Client: The target is a TusA family sulfurtransferase from Acinetobacter: MENMDLGRINLQGLRCPIPILRIKRMLKNNSDLKNLEVITDHLDVVKDIYLFCQKNEYGCVDQRINDTEFLIVIKI

The starting antibody Fv, with chains H: and L: each numbered sequentially, is: VH: QVQLVQSGAEVKKPGASVKVSCKAFGYTFNKYYIHWVRQAPGQGLEWVGWIDTGSGRTNYAQKFQGRVTMTRDTSISTAYMELSRLRSDDTAVYYCARILVTRSLSVIWGQGTMVTVSS VL: DIQMTQSPSSVSASVGDRVTIACRASESIRDFFNWYQQRPGKAPQLLIYAANLLASGVPSRFSGSGSGTDFTLTINSLQPEDFATYYCQQDKDDSWTFGGGTKLEIK

Consultant: All structures here are modeled, so every effect on binding is a prediction rather than a measurement.

Client: What happens with H:Tyr32Phe, H:Ile99Asn, L:Asp31Lys and L:Leu54Ile together?

Consultant: This variant scores below the starting design, which remains our template, the best design so far. In the template, H:Tyr32 rests against target Ile65, H:Ile99 against Gln63, L:Asp31 against Val61 and Lys75, and L:Leu54 against Glu2. The variant has no reliable placement on the target. A lysine facing target Lys75 may be repelled, but no single change can be blamed.

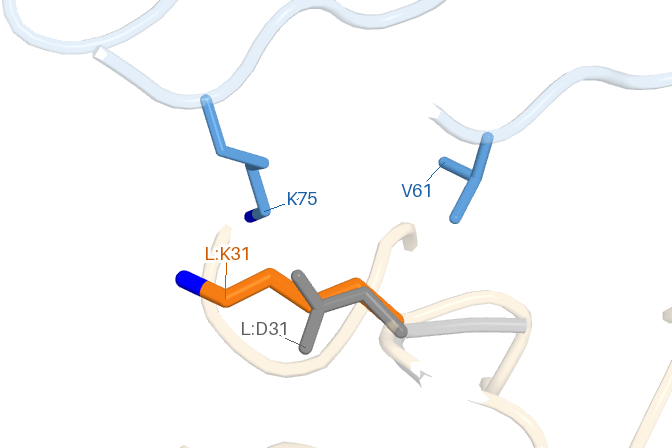
L:Asp31Lys is overlaid on the template's pose near target Val61 and Lys75, with the old side chain gray, the new one orange and target residues blue. Throughout, dashed lines are the polar contacts of just the one model drawn; some don't hold up in repeat predictions, and the text doesn't count them.

Client: And L:Arg30Ile alone?

Consultant: It is predicted to bind more weakly. The arginine hydrogen-bonds to the backbone of target Cys60. Isoleucine's side chain cannot do that, a plausible cause, although its own position is uncertain.

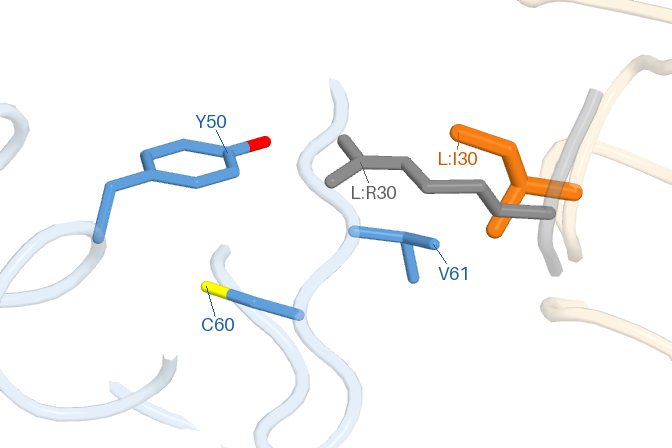
L:Arg30Ile is shown with target Tyr50, Cys60 and Val61.

Client: How about L:Tyr49Arg, in the framework?

Consultant: The calculation disfavors it. The tyrosine lies against target Glu37 and hydrogen-bonds to it. Arginine could in principle pair with that acid, but no dependable complex emerges, so the ring's fit may matter more than opposite charge.

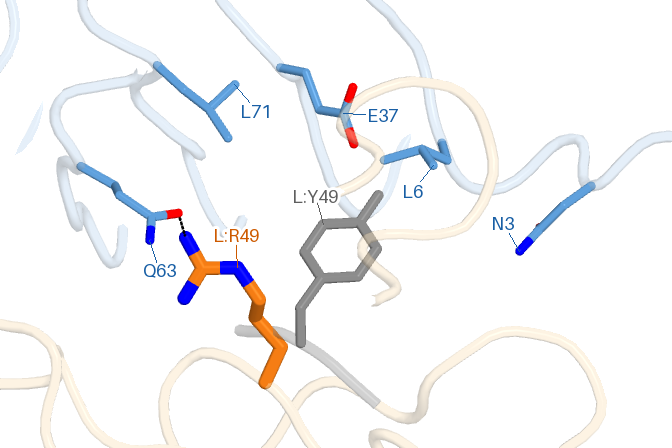
L:Tyr49Arg appears among target Leu6, Glu37, Gln63 and Leu71.

Client: What does H:Arg57Lys do in CDR-H2?

Consultant: It comes out behind in the prediction. The arginine forms a salt bridge with target Asp67, despite lying near target Arg64. Lysine keeps the charge, yet its contacts are unresolved. Perhaps arginine's reach and broad hydrogen-bonding tip suit Asp67 better.

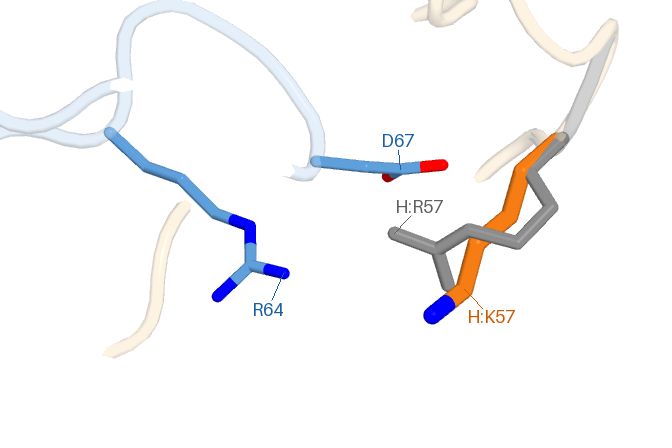
H:Arg57Lys is overlaid on the template's pose beside target Arg64 and Asp67.

Client: What about combining H:Tyr33Ile, H:Val101Ile, H:Thr102Arg and L:Arg30Gly?

Consultant: The combination scores below the template, with no trustworthy binding geometry. It removes the H:Tyr33 side chain, which lies along target residues 64 to 66 and hydrogen-bonds to Arg64 and Asp67, and also the L:Arg30 link to target Cys60. In CDR-H3, H:Val101 only grazes the target, while the H:Thr102 backbone bonds to target Arg8, which might repel an incoming arginine. These effects cannot be separated.

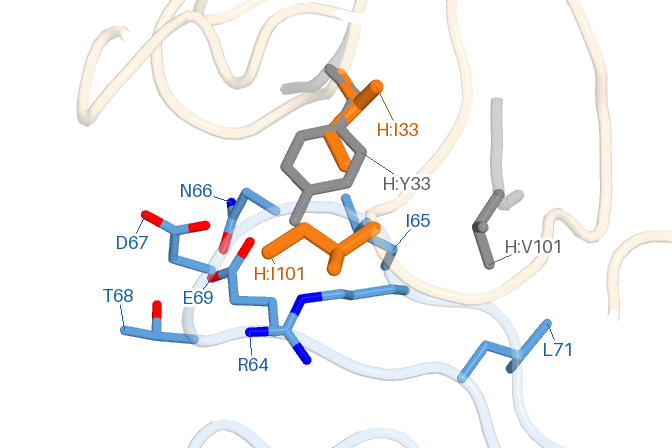
H:Val101Ile and H:Tyr33Ile are overlaid on the template's pose near target Arg64, Ile65, Asp67 and Leu71.

Client: And H:Ser55Met, H:Arg103Leu, L:Asp31Pro and L:Asn52Asp?

Consultant: This set is predicted to bind more weakly. In the template, H:Ser55 hydrogen-bonds to target Asp67 and H:Arg103 brushes Arg8, while L:Asp31 and L:Asn52 both meet target Lys75. Losing the serine hydroxyl or stiffening CDR-L1 with proline could hurt, but the variant's model is too uncertain to tell.

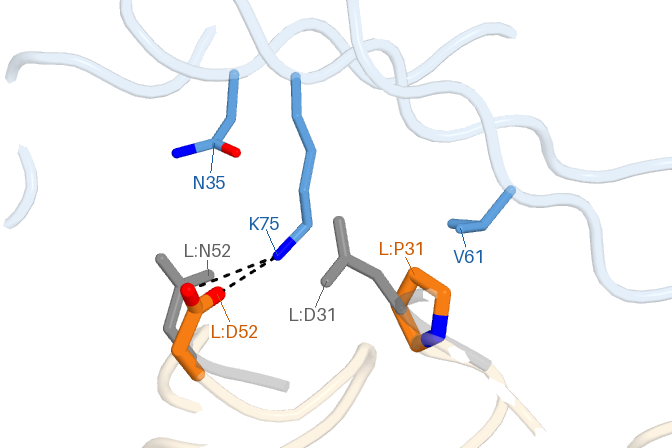
L:Asp31Pro and L:Asn52Asp are shown with target Asn35, Val61 and Lys75.

Client: How does H:Arg57Asp fare?

Consultant: It is disfavored by the calculation and finds no clear placement. The salt-bridge partner of target Asp67 becomes another acid, which probably repels it. Together with the lysine result, this suggests that both charge and shape count here.

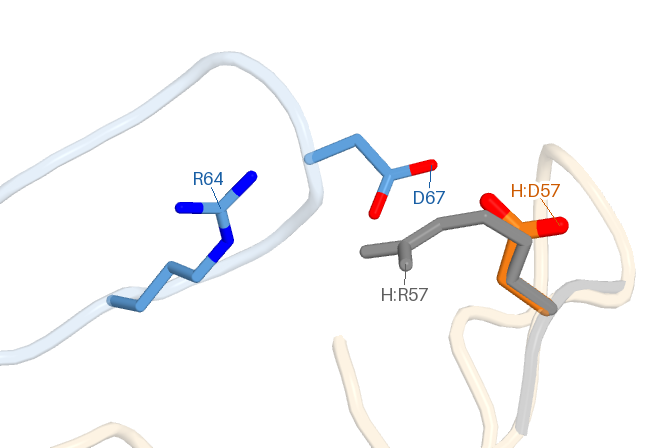
H:Arg57Asp is overlaid on the template's pose beside target Arg64 and Asp67.

Client: What of H:Lys31His, H:Thr102Tyr, L:Phe32His and L:Leu54Asn?

Consultant: Together they come out behind in the prediction. H:Lys31 forms a salt bridge with target Glu69, and L:Phe32 covers target Val61 and Asp62. H:Thr102 and L:Leu54 bond through their backbones to target Arg8 and Asn3, respectively. Histidine, mostly neutral yet polar, may replace neither lysine nor phenylalanine well, though the new contacts are unknown and no change is isolated.

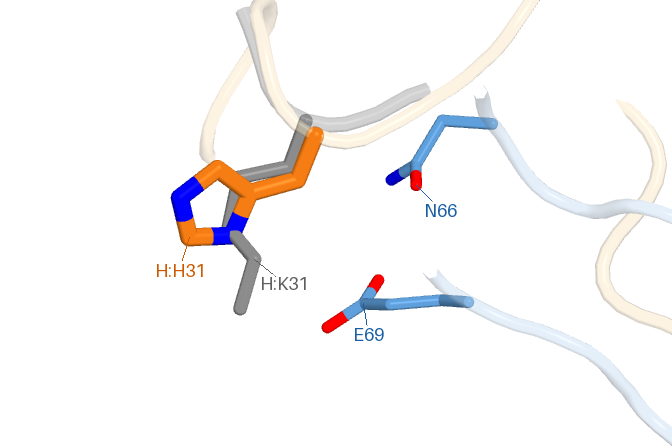
H:Lys31His is overlaid on the template's pose near target Asn66 and Glu69.

Client: And L:Leu53Gln in CDR-L2?

Consultant: It scores below the template. Leucine sits against target Asn35, and a more polar, flexible glutamine may settle there less well. The variant yields no reliable structure to check that against.

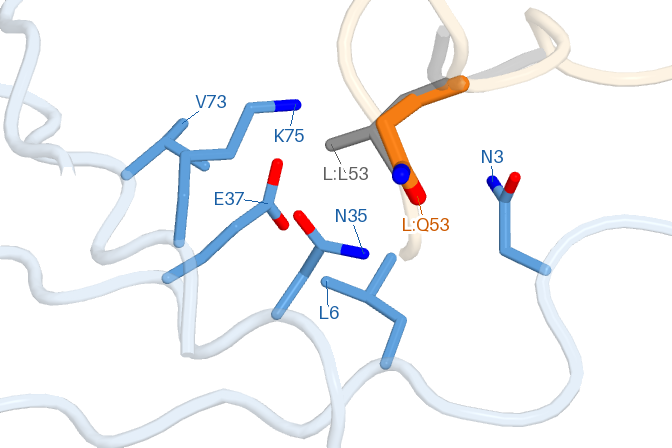
L:Leu53Gln is overlaid on the template's pose near target Leu6, Asn35, Val73 and Lys75.

Client: What does H:Tyr33Arg do in CDR-H1?

Consultant: It is predicted to bind far more tightly and becomes the template. Tyrosine's hydrogen bond to target Asp67 gives way to a salt bridge, while contact with Arg64 and Asn66 and the backbone pairing with Ile65 persist. The new charge pair probably outweighs the nearby positive charge of target Arg64. The binder also shifts, bringing H:Leu100 against target Gln63 and Ile65 and losing the hydrogen bonds from H:Thr102 to Arg8 and L:Tyr49 to Glu37.

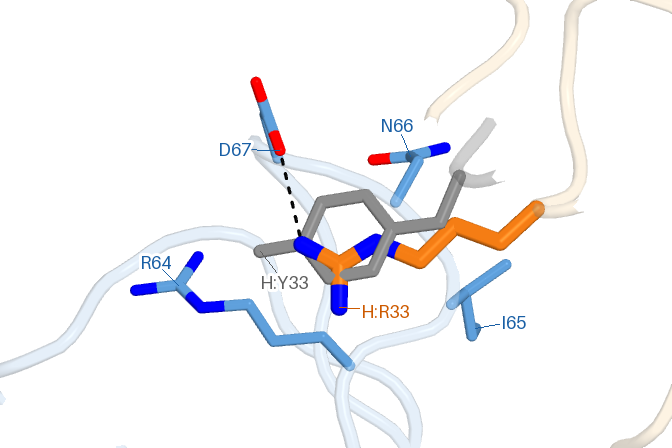
H:Tyr33Arg is shown with target Arg64, Ile65, Asn66 and Asp67.

Client: On that template, what about H:Tyr32Ile?

Consultant: The calculation disfavors it. The tyrosine leans on target Ile65, whereas isoleucine only skims Asn66. The binder moves, and H:Leu100 leaves target Gln63 and Ile65. Although H:Val101 gains contact with Ile65, the larger ring seems to support a better arrangement.

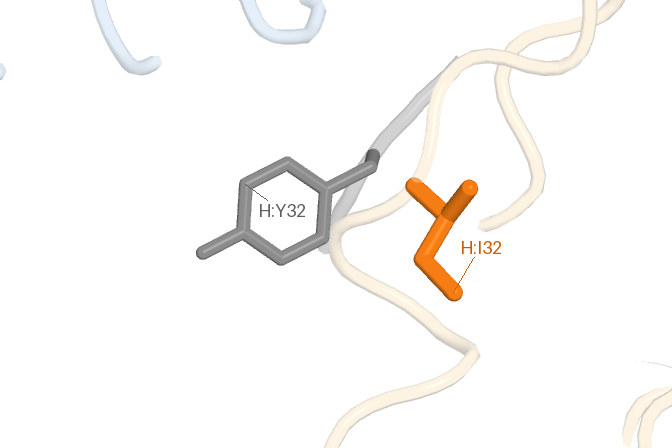
H:Tyr32Ile is shown with the template overlaid on the new pose and no target residue near enough to draw.

Client: And its neighbor, H:Lys31Leu?

Consultant: That scores far below the template, and the complex becomes uncertain. In this template the lysine's only steady contact is a backbone hydrogen bond to target Asn66, which leucine could also make, so the contacts do not explain the drop. Lost attraction to target Glu69 is one possibility.

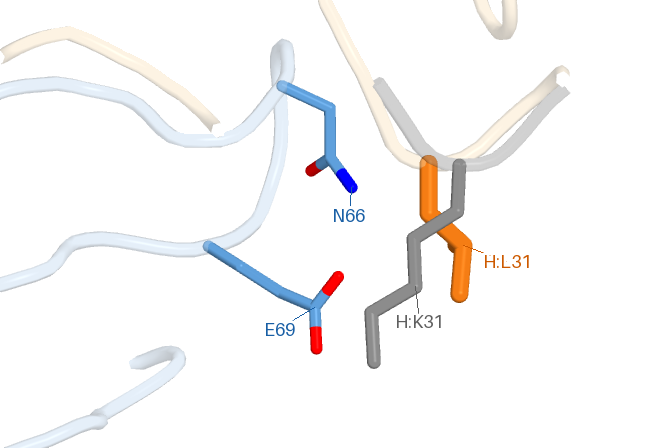
H:Lys31Leu is overlaid on the template's pose near target Asn66 and Glu69.

Client: How does H:Asp52Asn fare in CDR-H2?

Consultant: It is predicted to bind much more weakly. The aspartate nestles against target Asn66 and Asp67 and bonds to the Asp67 backbone despite their like charges. Asparagine still hydrogen-bonds to Asp67, but H:Arg33 loses its salt bridge and its contact with Asn66. The binder's acid may therefore help position that arginine.

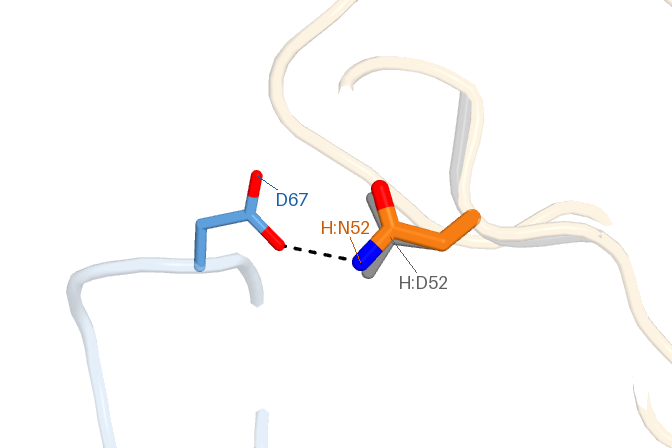
H:Asp52Asn is shown beside target Asp67, with the template overlaid on the new pose.

Client: What about H:Arg33Trp?

Consultant: It comes out far behind in the prediction. Tryptophan covers target residues 64 to 66 and keeps the backbone pairing, but cannot form the salt bridge with Asp67. The binder shifts, gaining CDR-H3 contacts while H:Asp52 loses its hold on target Asn66 and Asp67. As with tyrosine, aromatic surface appears to be worth less here than positive charge.

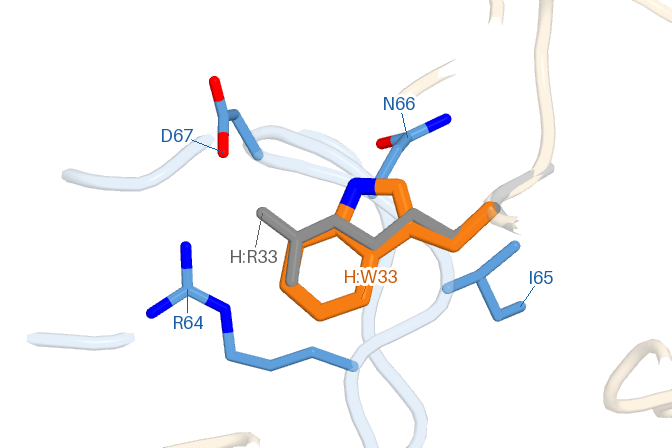
H:Arg33Trp is shown with target Arg64 through Asp67, with the template overlaid on the new pose.

Client: And L:Asp91Asn in CDR-L3?

Consultant: It is favored by the calculation and joins H:Arg33 in the template. The aspartate has no lasting target contact in the preceding template, and asparagine just reaches target Gln63. Elsewhere, H:Arg57 sits less snugly against Asp67. A neutral amide may be easier to bury beside glutamine, but so light a contact explains little.

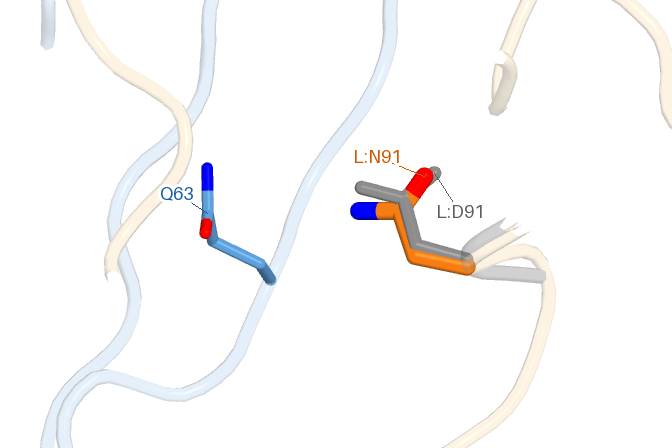
L:Asp91Asn is shown beside target Gln63.

Client: What happens with H:Leu100Asp, H:Ser104Tyr, L:Arg30Ser and L:Leu53Ile?

Consultant: This variant scores above the template, and all four changes are kept. Locally, contacts mostly thin out. H:Asp100 gives up leucine's contacts with target Gln63, Ile65 and Leu71, and H:Tyr104 loses serine's bond to Glu37 and only brushes Arg8. L:Ser30 trades a faint touch on target Tyr50 for one on Val61, while L:Ile53 keeps Asn35 but leaves Lys75.

The binder shifts, however, so H:Arg33 lies against target Ile65 and regains their backbone pairing, and the H:Val101 backbone bonds to target Arg8 instead of Gln63. That reseating may explain the gain, which belongs to the group as a whole.

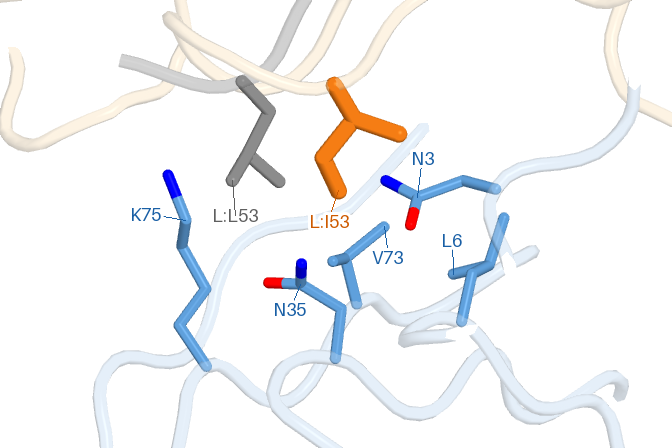
L:Leu53Ile is shown with target Leu6, Asn35, Val73 and Lys75.

Client: Which design is best overall?

Consultant: That last variant, which is predicted to bind far more tightly than the start. It carries H:Tyr33Arg, H:Leu100Asp, H:Ser104Tyr, L:Arg30Ser, L:Leu53Ile and L:Asp91Asn: VH: QVQLVQSGAEVKKPGASVKVSCKAFGYTFNKYRIHWVRQAPGQGLEWVGWIDTGSGRTNYAQKFQGRVTMTRDTSISTAYMELSRLRSDDTAVYYCARIDVTRYLSVIWGQGTMVTVSS VL: DIQMTQSPSSVSASVGDRVTIACRASESISDFFNWYQQRPGKAPQLLIYAANILASGVPSRFSGSGSGTDFTLTINSLQPEDFATYYCQQNKDDSWTFGGGTKLEIK

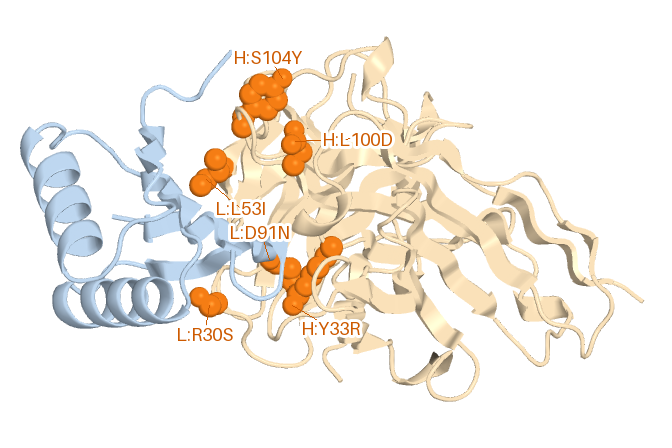
The whole final complex shows the target in pale blue and the binder in pale orange, with side chains that differ from the start as orange spheres.

Client: So what does this target want from a binder?

Consultant: The predictions favor a polar cluster around target Asp67: arginines at H:33 and H:57 for salt bridges, aspartate at H:52, and a hydrogen bond from H:Ser55. Beside it, they favor lysine at H:31 near target Glu69 and tyrosine at H:32 against Ile65.

On the light chain, they favor tyrosine at L:49 for target Glu37, a branched nonpolar residue at L:53 by Asn35, and asparagine at L:91, which bonds to target Gln63 and the Asp62 backbone in the final model. That model also pairs L:Asp31 with target Lys75 and L:Asp94 with Arg64, and sets H:Val101 and L:Phe32 on nonpolar strand residues, though no variant tests these alone.

The predictions argue against aromatic rings at H:33, lysine or an acid at H:57, leucine at H:31, and neutralizing H:Asp52 merely because it lies near another acid.